Reading an antibody interface with a phosphate transport regulator

The target is a phosphate transport regulator from Gammaproteobacteria, and the sequence used here may be one domain of it. The binding site is helical and rich in charged side chains. The binder is an antibody Fv, with its heavy and light chains each numbered sequentially. All structures and binding effects described here are computed, not measured.

Target sequence: MVVNFGIPEEMQEEFLHYVKRSLDAIHQAHRVIEEMDKLLETGFKGRELKLVNDMIQELDSIEDDTDQMQIKLRKMLYTIESRYNPIDVMFLYKIIEWVGVLADQAQRVGSRIELMLARS

Starting design: VH: EVQLQQSGPELVKPGASVKISCKASGYDFRMYRLHWVKQSHGKSLEWVGYTWAALDSTGYNQKFKSKATLTLDNSSRTAYMELRSLTSEDSAVYYCVRLGTPVIEPEPDYWGQGTTLTVSS VL: DIKMTQSPSSMYASLGERVTITCKASQGVAGKLSWFQQKPGKSPKTLIYRVDKLSDGVPSRFSGSGSGQDYSLTISSLEYEDMGIYYCLQHGKTPVTFGAGTKLELK

In silico complex, binder last:
């Protein structure tokens, strides 16, 4: 039954960390946007630009962490997948991918802001 | 309650190796990197490196790459630092410290009680 | 490597006095700046993390501020128990680096 599945016990804590770190990426991207609003109000480009760029560097680091966590989770799932229904395994691989897309999108927001600030 | 319990003081001869432990409790061991810091004679602090259970990863200060080996054991929630080819320059107090990684609901840094290493002939 | 320049290296202050200690980073630290206190023979005790967040059990007379490269720790009204050595640390970029410390002594 496809609807009635949970995260395998072997993976639950690693999956929780992956979700939490992916949410960190989204939260950091939101902080970057908020600081960009303050930057525009102050009219400063030097020091305030460096602050926003430093925040984007942290966002890149968070996304790198989530990429590595995704790889680890995929390896863990591969080692246990024969013990589970193949359709459930397919959905698990997709869920892992979808959570990773959240962190990827957060990083892309940061990269676009960084590029935009470099042109001004 | 967050606690980092380090192994006891060590008195060793030059050329030997020593392995110092740091047992973590009271928090999600995998969420945070555990860092190692050397403090010489109650003064200068130097970062040795970290372990991170979430990724089974380590990072080293280049100064300590040939001196230290950092490992961890997820099941016992314990980090280890092995120091090799000991000299008197390695005599110091060594700390493990949990530094914050999460952005959402960040938590304070927490220090172990320290492990005194004395290298003496 | 991010160099942390802490000042002053030592100071004398009177009970009830407002004390400010500064750290200047050679680069941005992405808000990963902490302050800790160390008393003789004791392990470090975290006071402030993430620039301005007060650690559990730390009196409200301690506060942190700063952004970018310039950070400060303030004790609003000095108490006898506040004597010791204060350090800043950054962990925004490896290697983790520390200020040289500020020894706070009673005048």
């Amino acid at each position: 039954m496809v609807v009635n599945f949970g995260i395998p016990e072997e993976m639950q804590e690693e999956f929780l960390h992956y979700v939490k770190r992916s949410l960190d990426a989204i939260h950091q991207a939101h902080r970057v946007i908020e600081e960009m609003d303050k930057l525009l109000e102050t009219g400063f480009k030097g020091r305030e630009l460096k602050l926003v760029n430093d925040m984007i560097q942290e966002l890149d680091s968070i996304e790198d962490d989530t990429d590595q966590m995704q790889i680890k989770l995929r390896k863990m799932l591969y080692t246990i997948e024969s013990r589970y229904n193949p359709i459930d395994v397919m959905f698990l691989y997709k869920i892992i991918e979808w959570v990773g897309v959240l962190a990827d999108q957060a990083q892309r927001v940061g990269s676009r802001i960084e590029l935009m600030l470099a042109r001004s | 309650e967050v606690q980092l319990q380090q192994s006891g003081p060590e008195l060793v001869k030059p050329g030997a190796s020593v392995k110092i432990s740091c047992k973590a409790s009271g928090y999600d061991f995998r969420m945070y990197r555990l860092h190692w810091v050397k403090q010489s004679h109650g003064k200068s602090l130097e970062w040795v490196g970290y372990t991170w259970a979430a990724l089974d990863s380590t990072g080293y200060n280049q100064k300590f790459k040939s001196k230290a080996t950092l490992t961890l054991d997820n099941s016992s929630r314990t980090a280890y630092m092995e120091l090799r080819s000991l000299t008197s320059e390695d005599s110091a107090v060594y700390y493990c410290v949990r530094l914050g990684t999460p952005v959402i609901e960040p938590e304070p840094d927490y220090w172990g009680q320290g492990t005194t290493l004395t290298v003496s002939s | 490597d991010i160099k942390m320049t802490q000042s002053p290296s030592s100071m004398y202050a009177s009970l009830g006095e407002r004390v400010t200690i500064t750290c200047k980073a050679s680069q941005g630290v992405a808000g990963k700046l902490s302050w800790f206190q160390q008393k003789p023979g004791k392990s470090p005790k975290t006071l402030i993390y993430r620039v301005d967040k007060l650690s559990d059990g730390v009196p409200s007379r301690f506060s942190g501020s700063g952004s970018g490269q310039d950070y400060s720790l303030t004790i609003s009204s000095l108490e006898y128990e506040d004597m010791g050595i204060y350090y800043c640390l950054q962990h925004g970029k490896t290697p983790v680096t520390f200020g040289a410390g500020t020894k706070l002594e009673l005048k």

The first step is light V29E, in CDR-L1, where the valine only grazes the target's Asp54. The substitution is predicted to weaken binding greatly. No reliable bound arrangement emerges, so the glutamate's contacts are unknown, but repulsion from Asp54 is a plausible cause.

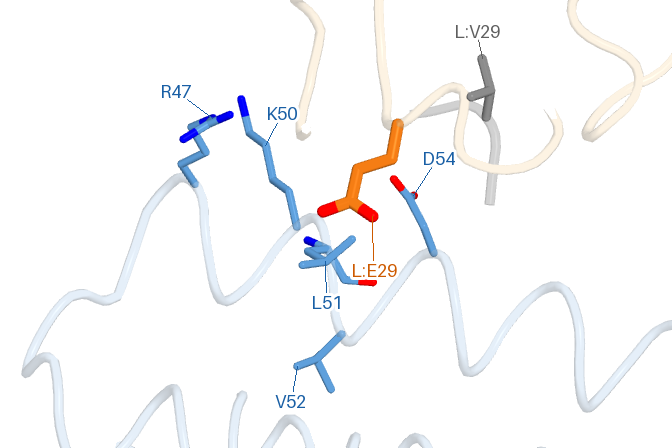
Light V29E overlaid on the earlier pose near target Lys50, Leu51 and Asp54, with the old side chain gray, the new one orange and target residues blue. Only one of the repeated predictions is pictured each time, with dashes for its possible hydrogen bonds; only those that persist from model to model count as bonds in the text.

Light R50I changes a CDR-L2 arginine that forms a salt bridge with target Glu58 while lying close to the like-charged target Arg31. Predicted binding weakens sharply, and the complex cannot be modelled with confidence. Isoleucine would remove the repulsion but also the salt bridge, which suggests that the bridge matters more.

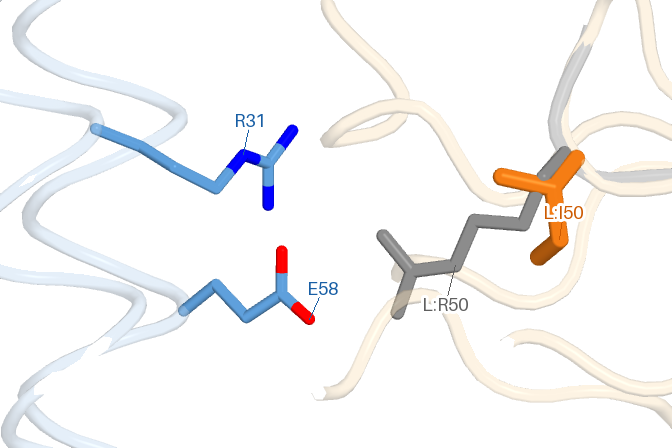
Light R50I overlaid on the earlier pose, with target Arg31 and Glu58.

Heavy M31H, in CDR-H1, replaces a methionine resting against target His17 and Lys20. This is predicted to weaken binding severely, leaving the binder's placement uncertain. A rigid, polar ring may be unable to follow a surface to which flexible methionine adapts.

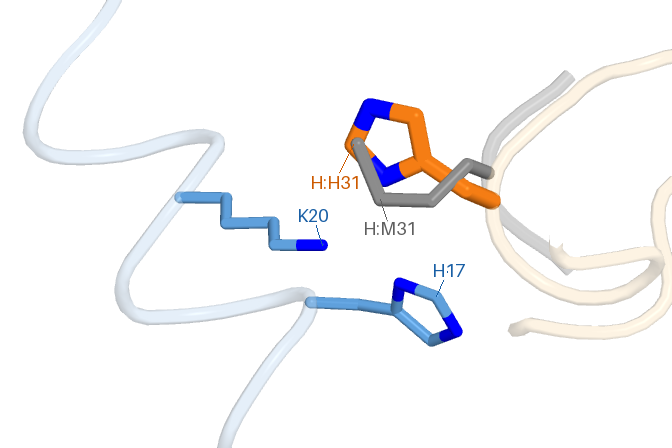
Heavy M31H beside target His17 and Lys20.

Next door, heavy R30K alters an arginine that makes salt bridges with target Glu13 and Glu14 and leans on His17. The substitution is predicted to strengthen binding greatly, and it is carried forward. Lysine keeps those interactions and adds packing against Glu13. Farther away, light Ala30 now meets target Gln57, and light Ser67 meets target Lys50. The slimmer cation may let the whole Fv settle more closely while preserving the charge pairing.

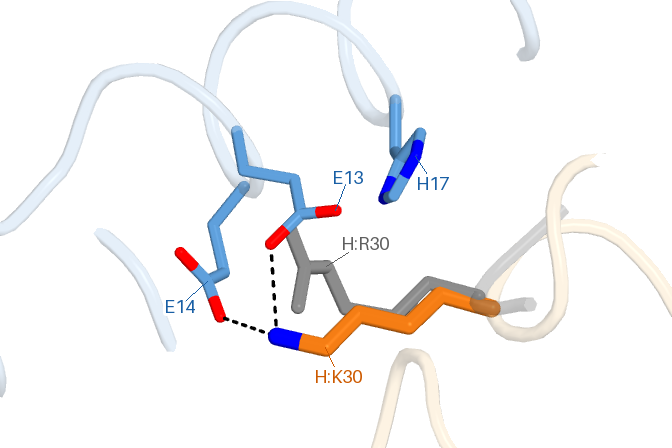
Heavy R30K with target Glu13, Glu14 and His17.

Heavy D56R reverses the charge of a CDR-H2 aspartate that is paired with target Lys72. Compared with the best design so far, predicted binding is much weaker. There is no dependable model of the complex, but turning an attraction into a repulsion is the likely explanation.

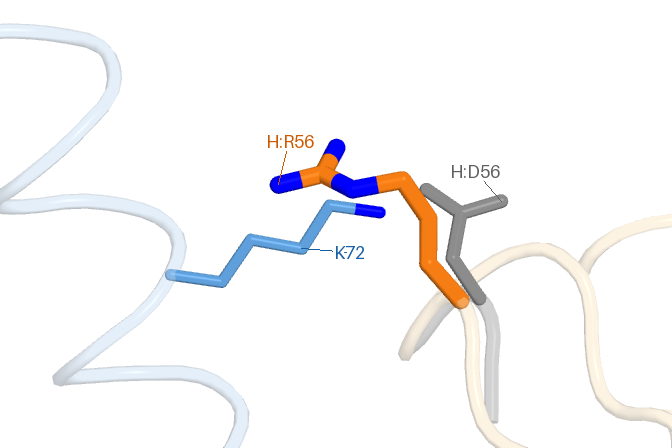
Heavy D56R overlaid on the earlier pose, with target Lys72.

In CDR-H3, heavy T101K replaces a threonine with a backbone hydrogen bond to target Arg21. The step is predicted to weaken binding greatly, and it yields no trustworthy pose. A backbone bond need not depend on the side chain, so the known contact does not explain the loss.

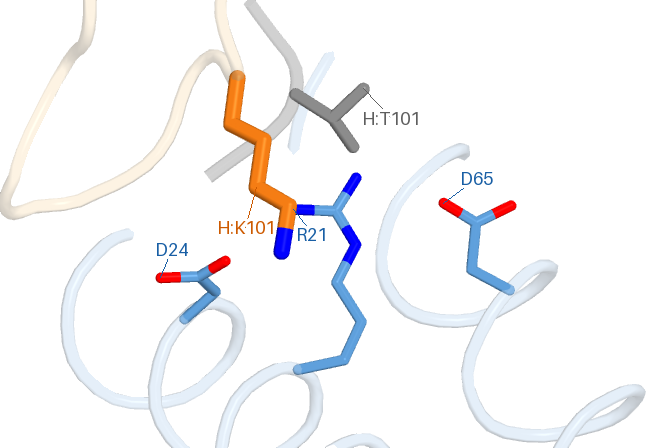
Heavy T101K overlaid on the earlier pose, with target Arg21, Asp24 and Asp65.

Heavy V103F, in the same loop, changes a valine that sits against target Asp24 and His27 and has a backbone hydrogen bond to Asp24. Binding is expected to weaken drastically. The variant finds no convincing placement, perhaps because the aromatic ring needs more room than the helical surface offers.

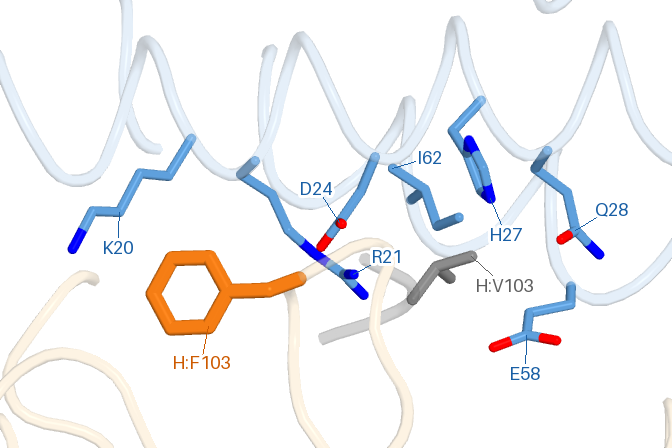
Heavy V103F overlaid on the earlier pose, with target Asp24, His27 and Ile62 among the nearby residues.

Light R50Y returns to the arginine that bridges to target Glu58 near Arg31. It is predicted to weaken binding heavily, with the pose left unresolved. Tyrosine can donate a hydrogen bond but carries no positive charge. Together with the isoleucine result, this points to a need for charge opposite Glu58.

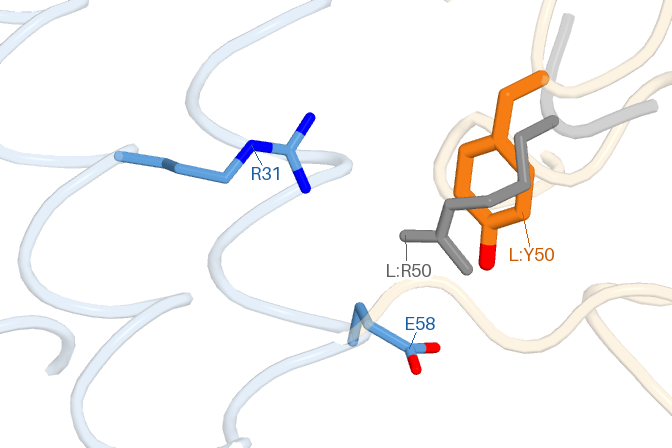
Light R50Y with target Arg31 and Glu58.

Light A30I enlarges a CDR-L1 alanine that lies against target Gln57 and Glu58. The prediction is for much weaker binding. Isoleucine touches Asp54 and Glu58 but no longer Gln57, and light Ser67, in the framework, loses contact with target Lys50 and Leu51. The extra bulk probably displaces this edge of the light chain.

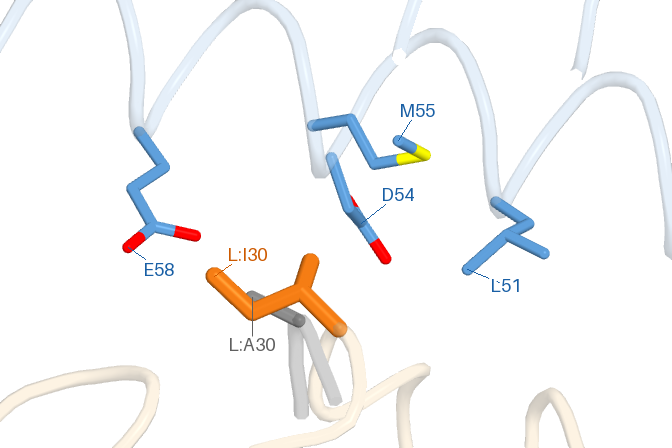
Light A30I with the old binder overlaid on the new pose, beside target Leu51, Asp54, Met55 and Glu58.

Heavy V103I adds one methylene group to the valine that contacts target Asp24 and His27. This is predicted to weaken binding, though less than phenylalanine does. Isoleucine retains the backbone bond and packing and also reaches target Ile62, while light Lys32 gains a salt bridge with target Glu58. However, light Ala30 leaves target Gln57 and Glu58, and light Ser67 leaves Lys50. Even a little added volume seems to shift the Fv, so a local gain can carry a distant cost.

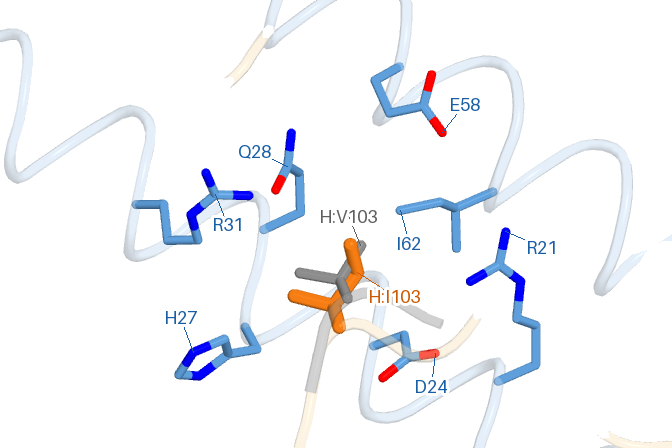
Heavy V103I with target Asp24, His27, Glu58 and Ile62 among the surrounding residues.

Heavy I104R replaces the neighboring isoleucine, which nestles against target Leu23, Asp24 and His27 and has its own backbone bond to Asp24. Predicted binding weakens steeply, and no bound pose is well supported. Although arginine could in principle pair with Asp24, this spot probably needs a compact nonpolar group beside Leu23.

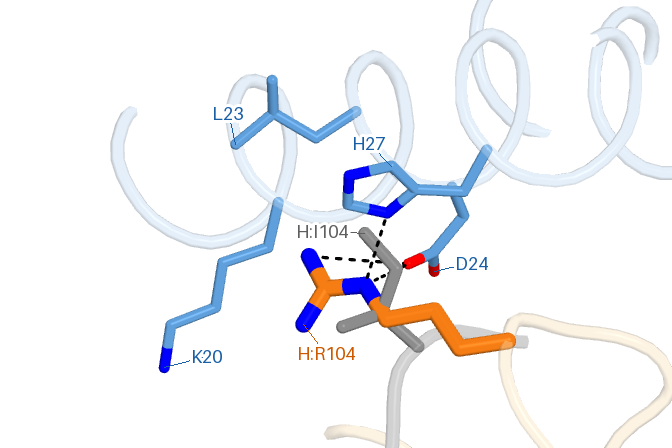
Heavy I104R with target Lys20, Leu23, Asp24 and His27.

Light K32L changes a CDR-L1 lysine that rests on target Glu58 and lies near the positive target Arg21. The substitution is predicted to strengthen binding, and it joins heavy R30K in the best design so far. Leucine only brushes Glu58, and heavy Lys30 loses its packing against target Glu13, so added contact does not account for the gain. Relief of repulsion from Arg21 may contribute, as may placing a nonpolar group at a partly covered spot.

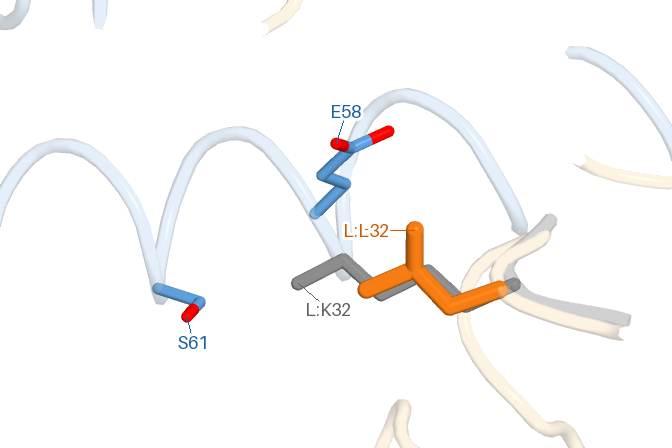
Light K32L with target Glu58 and Ser61.

Heavy L55I swaps isomers in CDR-H2, where the leucine lies against target Gln68, Met69 and Lys72. Here the step is predicted to strengthen binding, and it is kept. Isoleucine touches the same residues, while the backbone hydrogen bond between heavy Ala54 and target Lys72 disappears. Branching nearer the backbone may improve the fit, although the contacts do not show why.

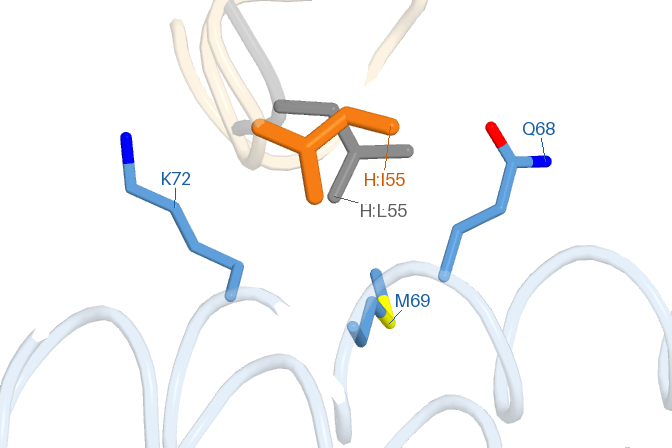
Heavy L55I with target Gln68, Met69 and Lys72.

Light L32N puts a polar amide in place of the leucine that skims target Glu58. Binding is predicted to weaken greatly. Asparagine hydrogen-bonds to Glu58, heavy Ala54 regains its bond to target Lys72, and light Ala30 touches target Asp54. However, that alanine loses both its packing and its backbone bond with target Gln57. Asparagine is uncharged, like leucine, so removing lysine's charge is evidently not enough. The new polar bond may draw the loop out of a better position.

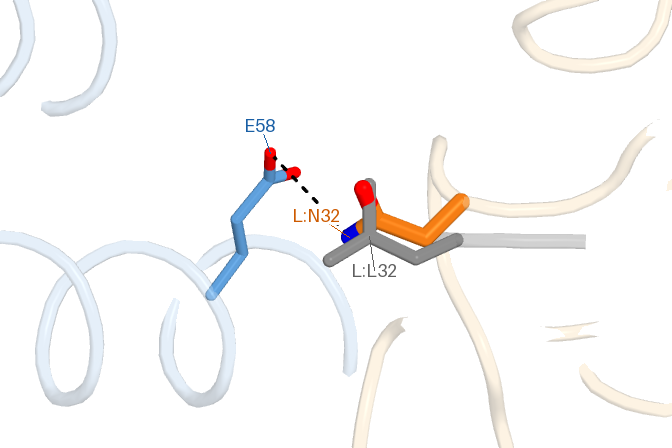
Light L32N with target Glu58.

Heavy P106Q alters a CDR-H3 proline that has no consistent contact with the target. Predicted binding is essentially unchanged, and the proline stays. Glutamine makes only glancing contact with target Arg31, as might be expected at the margin of an interface.

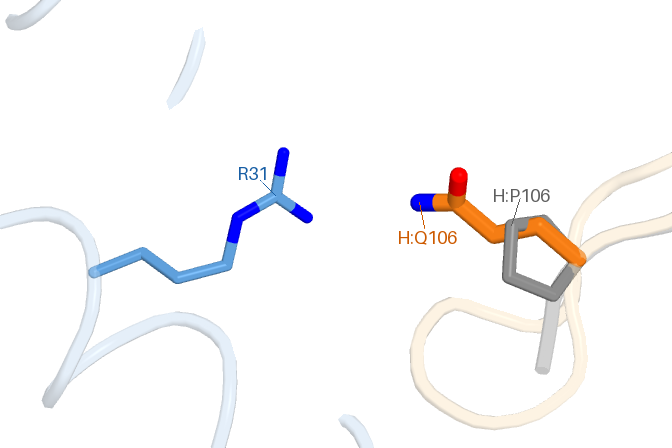
Heavy P106Q with target Arg31.

Heavy T101K is now tried in a design carrying light K32L and heavy L55I, where the threonine still has its backbone bond to target Arg21. This time the substitution is predicted to leave binding about the same, and threonine is retained. Lysine preserves the backbone bond and adds no steady contact. The contrast with the earlier attempt suggests that tolerance depends on the rest of the binder. Removing light Lys32 may have eased the crowding of positive charge near Arg21, but the two intervening substitutions are not tested separately with this lysine.

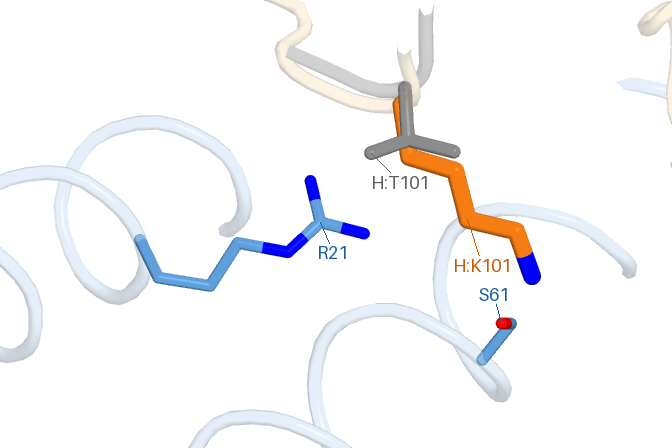
Heavy T101K with target Arg21 and Ser61.

The best design overall carries heavy R30K, heavy L55I and light K32L. It is predicted to bind much more strongly than the starting design, with a confidently modelled interface.

Final design: VH: EVQLQQSGPELVKPGASVKISCKASGYDFKMYRLHWVKQSHGKSLEWVGYTWAAIDSTGYNQKFKSKATLTLDNSSRTAYMELRSLTSEDSAVYYCVRLGTPVIEPEPDYWGQGTTLTVSS VL: DIKMTQSPSSMYASLGERVTITCKASQGVAGLLSWFQQKPGKSPKTLIYRVDKLSDGVPSRFSGSGSGQDYSLTISSLEYEDMGIYYCLQHGKTPVTFGAGTKLELK

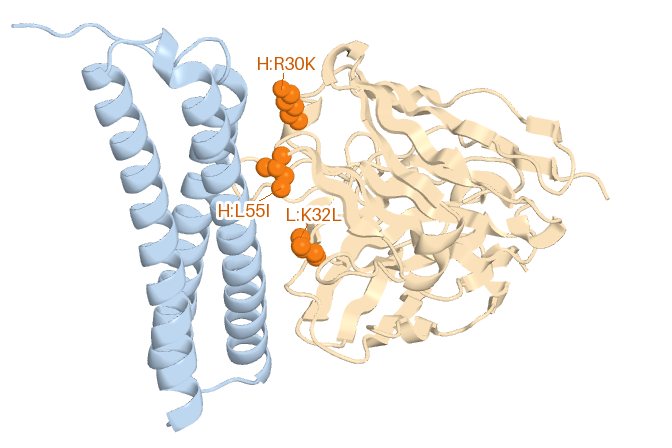
The final complex, with the target pale blue, the binder pale orange and side chains that differ from the start shown as orange spheres.

For this target, the predictions favor complementary charges around closely fitted nonpolar side chains. Heavy Lys30 pairs with target Glu13 and Glu14, heavy Asp56 with target Lys72, and light Arg50 with target Glu58. Heavy Arg33 also bridges to target Asp65, heavy Asp28 hydrogen-bonds to target His17, and heavy Trp52 covers target Asp65 and Met69, though these positions are never varied.

Among the nonpolar positions, the predictions favor flexible methionine at heavy 31 against target His17, and isoleucine at heavy 55 against target Gln68, Met69 and Lys72. Heavy Val103 and Ile104 suit the patch formed by target Leu23, Asp24 and His27, with backbone bonds anchoring the loop to Asp24 and, through heavy Thr101, to target Arg21. On the light chain, leucine is preferred at 32, and a small alanine at 30 appears to keep target Gln57 and Lys50 within the binder's reach.

The predictions argue against removing or reversing the salt-bridging charges, adding bulk at heavy 103 or light 30, and placing an acid at light 29. They also disfavor the polar or charged replacements tried at heavy 31, heavy 104 and light 32. A new contact is best judged by what happens across the whole interface.